# A helical minibinder against a Chryseobacterium DUF4833 protein

A methionine on one of the target's helices offers a long, flexible, nonpolar side chain for a partner to gather around. The target is a DUF4833 domain-containing protein from the Chryseobacterium group, possibly a single domain of it, and the partner is a 74-residue minibinder. All structures and binding effects described here come from computation rather than measurement.

Target sequence: MKLLLLFVCFISIQICKSQTNYPTPDKKGNHLFYIQHSDNHNTFMYDAVMDGKNISEKNPINIYRILYNENAEVKPLTMIQNSMAYGINFKKIDDNFFEFSLKGQKTLKLYLAFNNQQKPAVFLTVNGNKIYLEKMFIQLKNSGLKPSADYILLTGKDFETGKNVSEKVKI

Starting binder sequence: SISFSRFLSDDDFPDFIAIMAIFFSGSSDDDDEDRDAAISELIRIYNEAKNNPNADEDEVDREMIAVLEKYRAR

Structure prediction before any mutation:
Amino acid sequence: MKLLLLFVCFISIQICKSQTNYPTPDKKGNHLFYIQHSDNHNTFMYDAVMDGKNISEKNPINIYRILYNENAEVKPLTMIQNSMAYGINFKKIDDNFFEFSLKGQKTLKLYLAFNNQQKPAVFLTVNGNKIYLEKMFIQLKNSGLKPSADYILLTGKDFETGKNVSEKVKI
Amino acid sequence: SISFSRFLSDDDFPDFIAIMAIFFSGSSDDDDEDRDAAISELIRIYNEAKNNPNADEDEVDREMIAVLEKYRAR
């Protein structure tokens, strides 16, 4: 009886941890933002690439995955991930200023430049609000038969005030 | 995990699902037969590669890209 109660409590604790435990990657070095999805903890990392004091013109953003459910293994993008979904199209607007978009979401325009602390950062205007982007969370539909996406939740800091903000974009 | 293909482990399946969800999220409706065929073909390619320890990751990726490009061009 007591052993069964302990087993049930252990299972309940594990379920609660899994439901609330989306990992937050370490924001080290030239980190810009990351992407997560509602169906797993795999995390797509976007880091600025520096060439001395400047953002690299040839390859301004390095993209890789952290597989948190697989002992936080770090892996590069596959060819299809890079070319169809998480890779970027970019163009230089000016020195240390780039416009880019995801290969898989071309209508969402993002901007890379130095922030007020002289660190590379990504910003965009969404729903009339200018934000420094920290996280993109893609909510998948629970259709069961066919994969589809419902919306993207963009979280970060208000560009002017620095306060935490969230904006939802319908896909 | 111990004997799984180096190319396509169980930890890659969630990313594969996410790619399909993102790529097809702009589809018109639930009755898109071309979308259903493309998704079925991608799942077939994934499962064949997962069960083939000699699968070439780049070749499998190119095959999947060809399916997506064919759908995009329609």

The methionine is target M84, which forms a nonpolar patch with M79 and I80. The binder's first and third helices lie against this patch, and the first also reaches a polar region around target N40, N42 and R65. Every substitution is made in the binder, on the best design so far, called the working design.

## The methionine patch and its polar neighbours

The first design combines F to A at position 23 with S to F at position 27, and it underperforms the start in silico by a wide margin. Binder F23 originally rests against target M84, while S27 sits in a loop with no lasting contact. The variant cannot be placed reliably on the target. Losing the aromatic ring is a plausible cause, although this pair cannot separate the two effects.

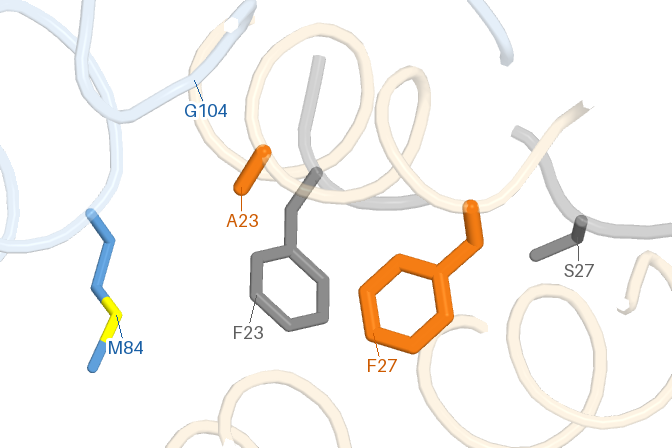
F to A at position 23 and S to F at position 27 near target M84 and G104, with old side chains gray, new ones orange and target residues blue. These views use one predicted model apiece and draw its polar contacts as dashes; only those that persist from model to model count as bonds in the text.

D to E at position 15, D to K at position 30 and D to N at position 61 together underperform in silico. In the working design, binder D15 hydrogen-bonds to target N42 and Q81 and pairs with R65. Binder D61 hydrogen-bonds to the backbone of target M79 and I80, while binder D30 only grazes target K146. The variant's position is uncertain; a longer acid at 15 or a neutral amide at 61 could each disturb these polar contacts.

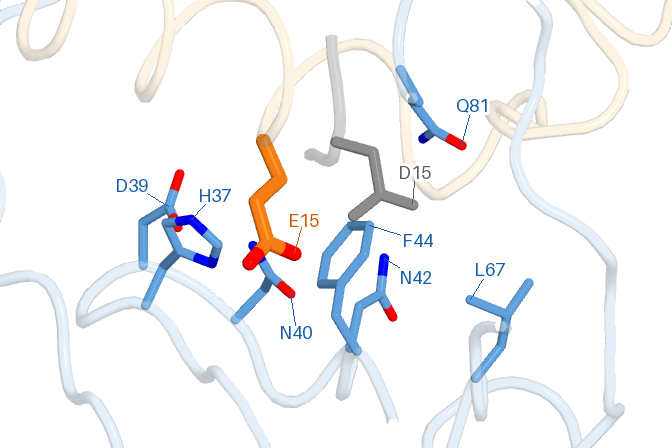
D to E at position 15, overlaid on the earlier pose near target N40, N42, F44 and Q81.

Made alone, F to A at position 23 again underperforms heavily in silico. No dependable binding mode emerges, so this substitution suffices for the loss without any change at position 27. Alanine's methyl group probably cannot replace the broad face that phenylalanine presents to target M84.

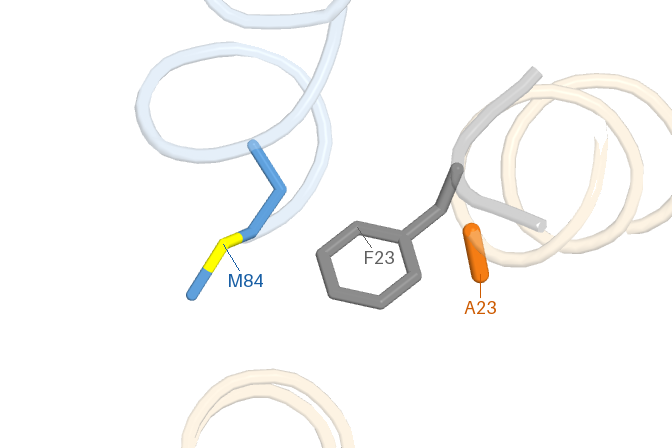
F to A at position 23, overlaid on the earlier pose beside target M84.

A design with P to L at position 14 and D to M at position 15 falls far behind in silico. Binder P14 previously lies against target N40, next to the polar contacts of D15, and the variant has no well-defined placement. Methionine cannot reproduce a carboxylate's hydrogen bonds or charge, though the leucine may also contribute.

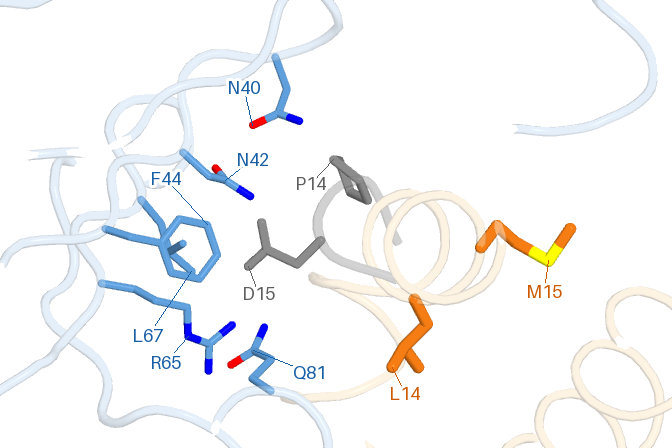
P to L at position 14 and D to M at position 15, overlaid on the earlier pose near target N40, N42 and R65.

Pairing D to T at position 15 with E to Y at position 57 also yields a design that greatly underperforms in silico. Binder E57 only brushes target T78, so the better-connected D15 is the likelier source of trouble. Threonine can hydrogen-bond but is uncharged and branched near the backbone. The predicted complex is too uncertain to test that explanation.

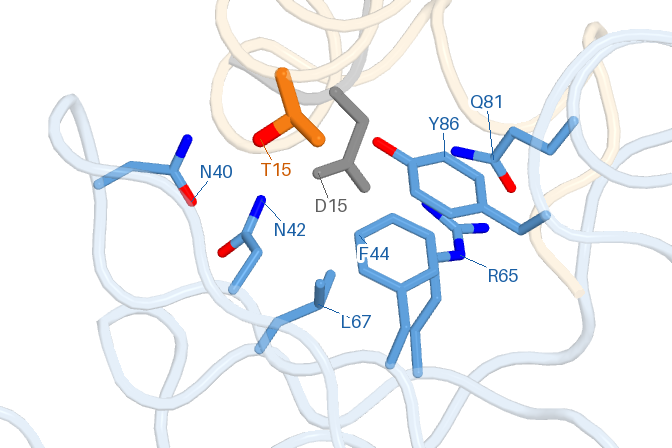
D to T at position 15, overlaid on the earlier pose near target N42, R65 and Q81.

With I to Y at position 65, the design underperforms sharply in silico. Binder I65, on the third helix, fits against target M79, I80 and M84, and no credible pose survives its replacement. A long, rigid ring with a polar tip probably suits this nonpolar patch poorly. The working design is still the starting sequence.

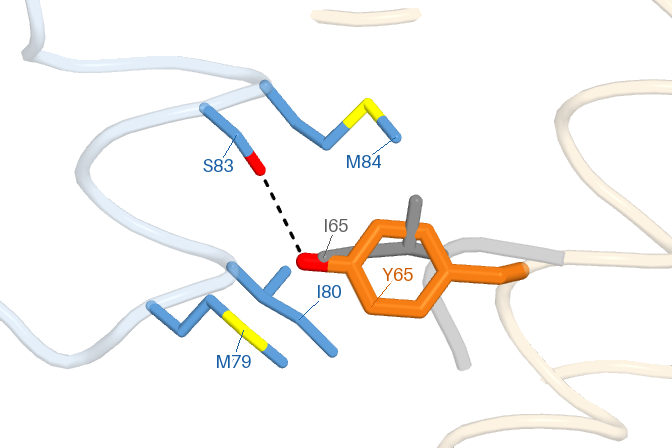
I to Y at position 65 beside target M79, I80, S83 and M84.

## Along the binder's first helix

The next design carries S to N at position 9, P to K at position 14 and A to L at position 21, and it outperforms the start in silico. Binder S9 has no persistent partner, whereas N9 hydrogen-bonds to target N42 and E70. Binder K14 lies against target L140 and P147 instead of N40, and L21 keeps alanine's contact with target S148.

The binder also shifts. Its L8 reaches target T78 and Q81, its D11 escapes the like charge of target E70, and its D15 gives up the bonds to target N42 and R65. The new amide bonds and reduced repulsion may help, but no substitution can be credited individually. All three enter the working design.

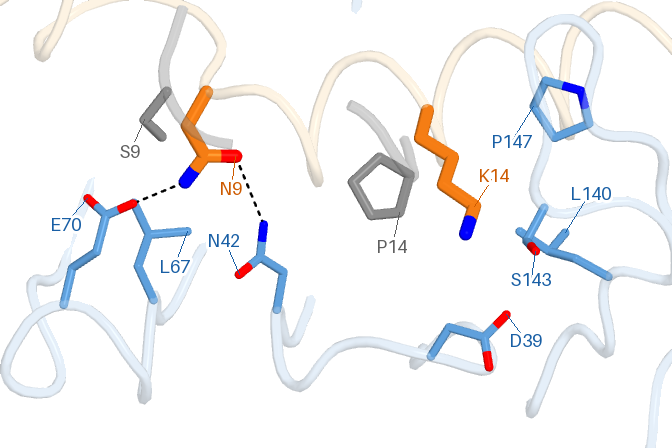
S to N at position 9 and P to K at position 14, with the old binder overlaid on the new pose near target N42, E70, L140 and P147.

F to Y at position 16, D to E at position 58 and D to G at position 61 jointly underperform in silico, and by a lot. Beforehand, binder F16 touches target I80, M84 and A85, D58 touches target M79, and D61 bonds to the backbone of that methionine. The variant docks ambiguously. A hydroxyl among nonpolar groups could be costly, as could glycine, which removes the hydrogen bond and tends to destabilize helices.

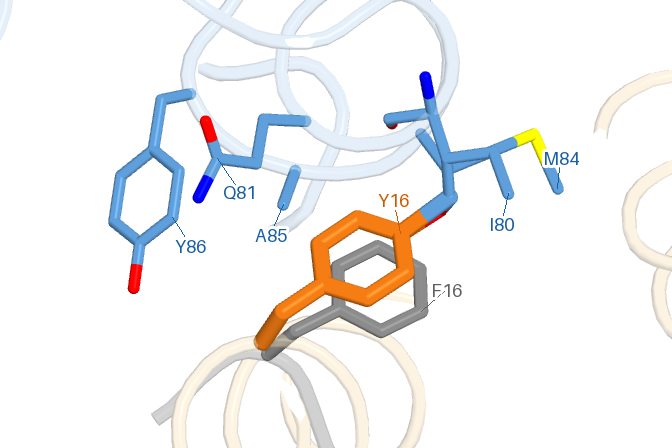
F to Y at position 16 beside target I80, M84 and A85.

A large drop in silico follows F to I at position 7, D to N at position 12 and D to M at position 15. In the working design, binder F7 rests on target T78, D12 bonds to target N42 and R65, and D15 bonds to target H37 and N40. The variant finds no convincing orientation. Removing both acids may undo the polar attachment, though the lost ring is a further suspect.

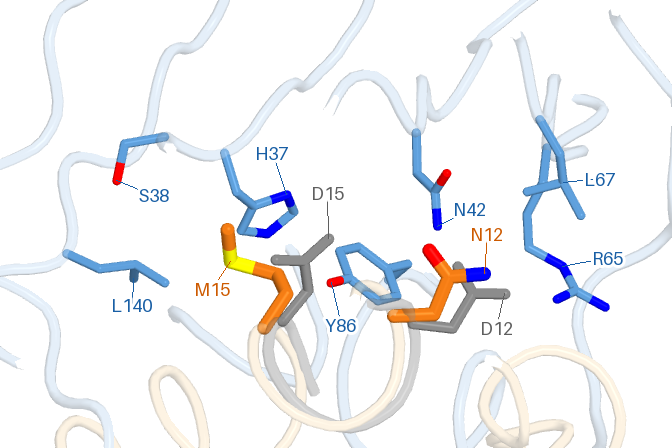
D to N at position 12 and D to M at position 15, overlaid on the earlier pose near target H37, N42 and R65.

R to E at position 72 performs about level with the working design in silico. Binder R72 sits near the like charge of target K106, so an acid might seem attractive. Yet E72 only skims target M84 and forms no salt bridge, while binder F23 gains contact with target G104. The substitution is not kept.

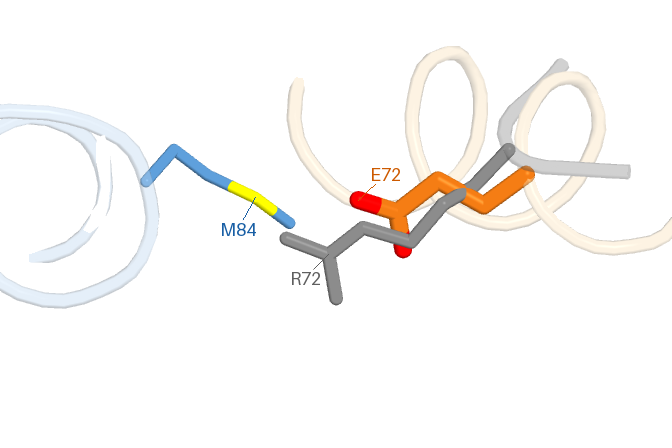
R to E at position 72 near target M84.

F to L at position 16 likewise makes no appreciable difference in silico. Leucine keeps the contact with target I80 and exchanges M84 and A85 for Q81. Binder M20 loses target A85, while binder F23 gains target G104. An aromatic ring seems dispensable in this setting, but the working design retains F16.

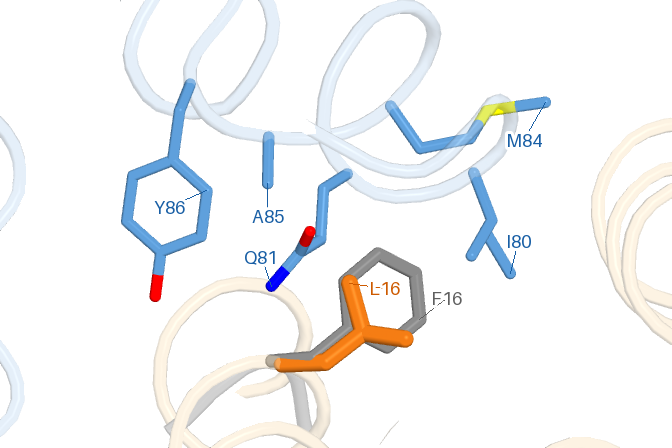
F to L at position 16 beside target I80, Q81, M84 and A85.

The combination of F to Y at position 7, D to Y at position 12 and L to E at position 21 severely underperforms in silico. The original residues meet target T78, the N42 and R65 pair, and S148, respectively; their replacements cannot be located with confidence. Tyrosine at 12 forfeits a salt bridge and adds bulk, which is one possible explanation among several.

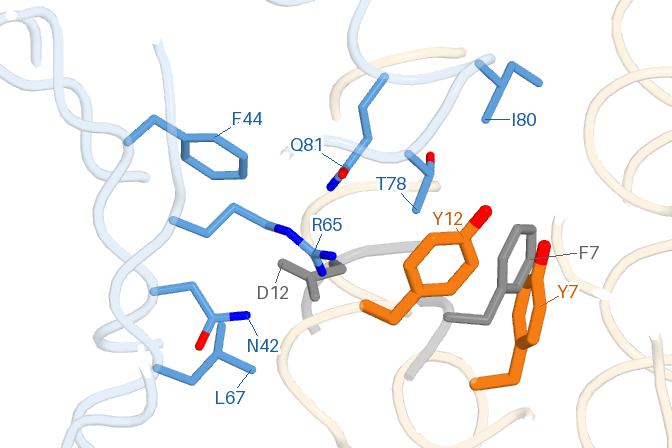
F to Y at position 7 and D to Y at position 12, overlaid on the earlier pose near target N42, R65 and T78.

## The target's proline loop and H37

L to A at position 21 together with I to V at position 39 outperforms the working design in silico. The restored alanine still touches target S148. On the second helix, binder V39 meets target P147, where I39 has no stable contact in the preceding pose. The binder moves again: its R6 replaces L8 against target T78, and its D15 trades a hydrogen bond to target H37 for one to N42. Smaller side chains may let the helices settle closer to the loop. Both substitutions are carried forward, their separate effects unknown.

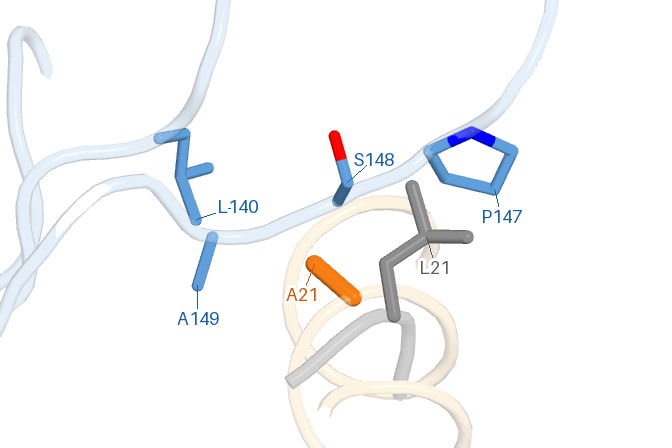
L to A at position 21, with the old binder overlaid on the new pose near target P147, S148 and A149.

When A to F at position 18 accompanies I to V at position 65, the design underperforms badly in silico. Binder A18 normally sits against target H37, and binder I65 spans the methionine patch. The variant's placement is unresolved. Phenylalanine may crowd the histidine, valine may leave a gap in the patch, or both.

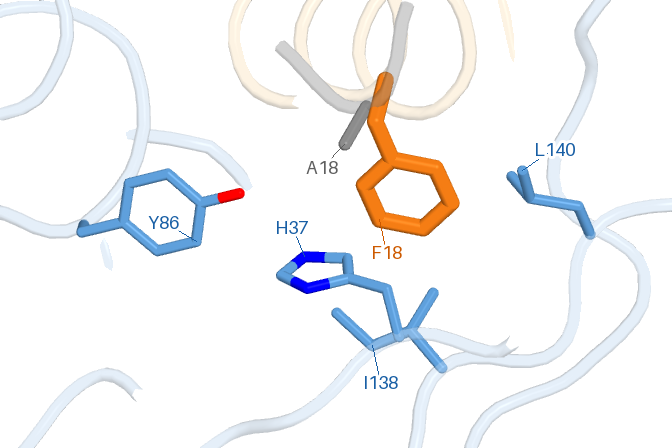
A to F at position 18 beside target H37, Y86, I138 and L140.

## The helix bearing M84 and its surroundings

F to M at position 16 underperforms by a large margin in silico. Binder F16 has no consistent target contact in the current pose, whereas M16 reaches target I80. However, the binder shifts, gaining backbone hydrogen bonds from R6 and F7 to target K75 and R65 while losing the packing of D15 on target N42 and A18 on target H37. Since leucine is tolerated in an earlier background, the problem may be methionine's flexible, unbranched shape or the changed setting.

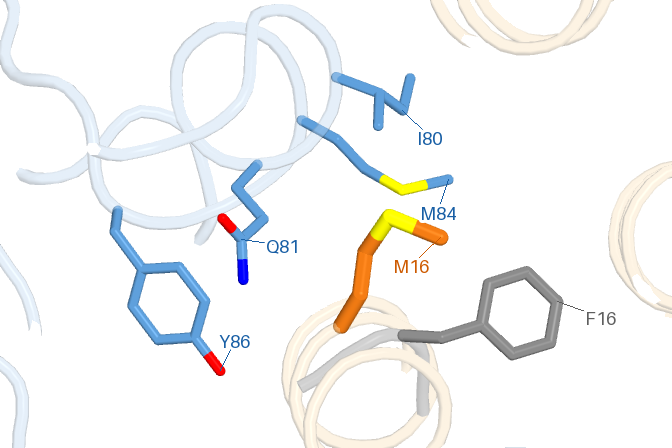
F to M at position 16, with the old binder overlaid on the new pose near target I80, Q81 and M84.

Tried on the current working design, R to E at position 72 underperforms in silico. This time binder E72 does turn the repulsion with target K106 into a salt bridge, while binder R6 loses target T78. These contacts do not readily explain the decline, but they show that a new charge pair need not improve predicted binding.

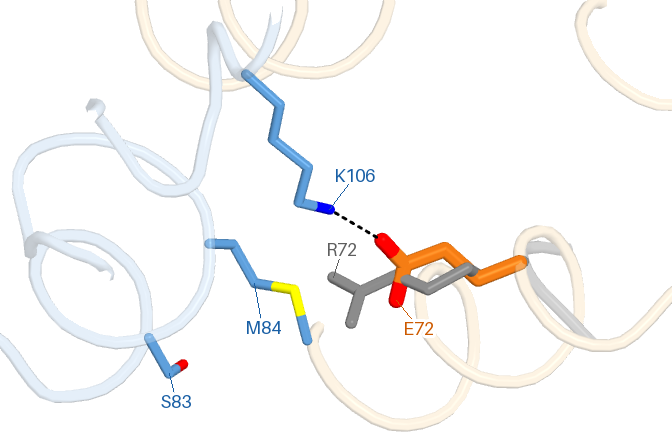
R to E at position 72 near target S83, M84 and K106.

I to V at position 19, alone, outperforms the working design in silico and is kept. Valine preserves the contacts with target I80, Q81 and A85, and binder I22 now reaches A85 too. Removing a single carbon plausibly lets the first helix sit more snugly while retaining a branched, nonpolar side chain.

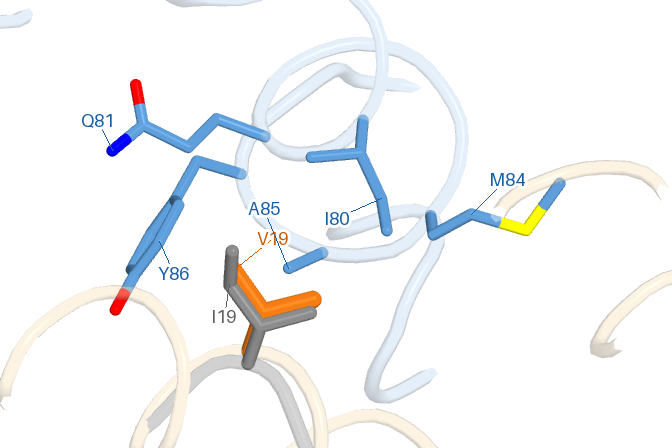
I to V at position 19 beside target I80, Q81 and A85.

D to W at position 61 with E to D at position 69 underperforms markedly in silico. Binder D61 had bonded to the backbone of target M79 and I80, and binder E69 had rested against target M84. No trustworthy arrangement remains. Tryptophan cannot accept those hydrogen bonds, and the shorter acid may not reach M84; either could matter.

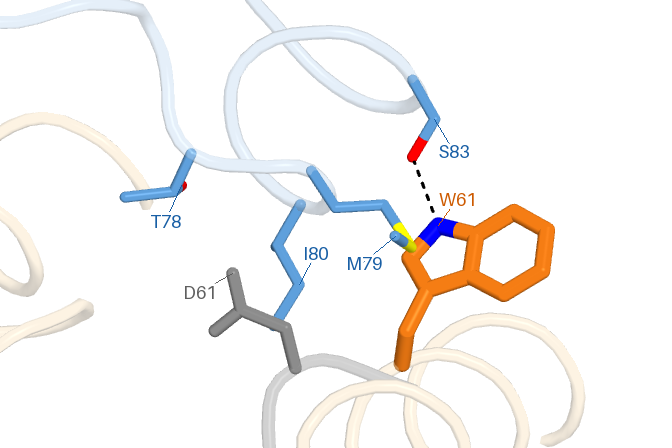
D to W at position 61 beside target T78, M79 and I80.

## What the target asks of a binder

The best design overall is the one that introduces V19. It far outperforms the start in silico and has a confidently predicted interface. It carries S to N at position 9, P to K at position 14, I to V at position 19 and I to V at position 39, with position 21 back to alanine.

Final binder sequence: SISFSRFLNDDDFKDFIAVMAIFFSGSSDDDDEDRDAAVSELIRIYNEAKNNPNADEDEVDREMIAVLEKYRAR

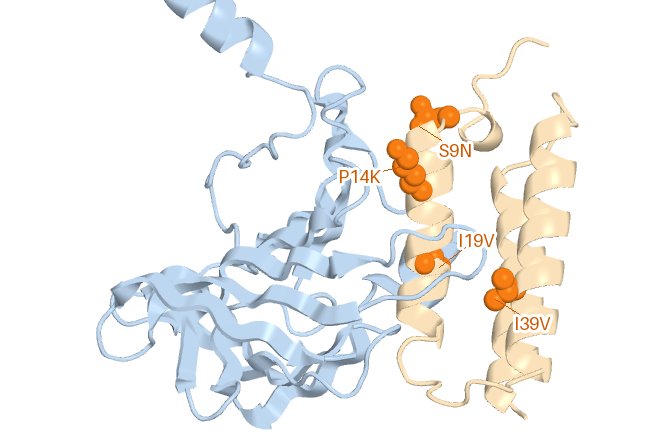
The final complex, with the target pale blue, the binder pale orange and side chains that differ from the start as orange spheres.

The predictions favor closely fitted nonpolar side chains against the target's M79 to A85 stretch. The clearest evidence supports binder F23 over alanine, I65 over tyrosine and V19 over isoleucine, each tested alone. Small residues at binder positions 18, 21 and 39 appear to suit target H37, S148 and P147, though that evidence comes from combinations.

Around this core, the predictions favor short acids: binder D12 for target R65, D15 for target N40 and N42, and D61 for the backbone of target M79 and I80. Every design replacing one of these underperforms, always with other substitutions present. Binder N9 and K14, introduced together, finish with hydrogen bonds to target E70 and the backbone of D39.

The predictions discourage added bulk at binder positions 18 and 65, methionine at 16 and loss of the ring at 23. They also give no reason to reverse the charge at 72 in pursuit of target K106.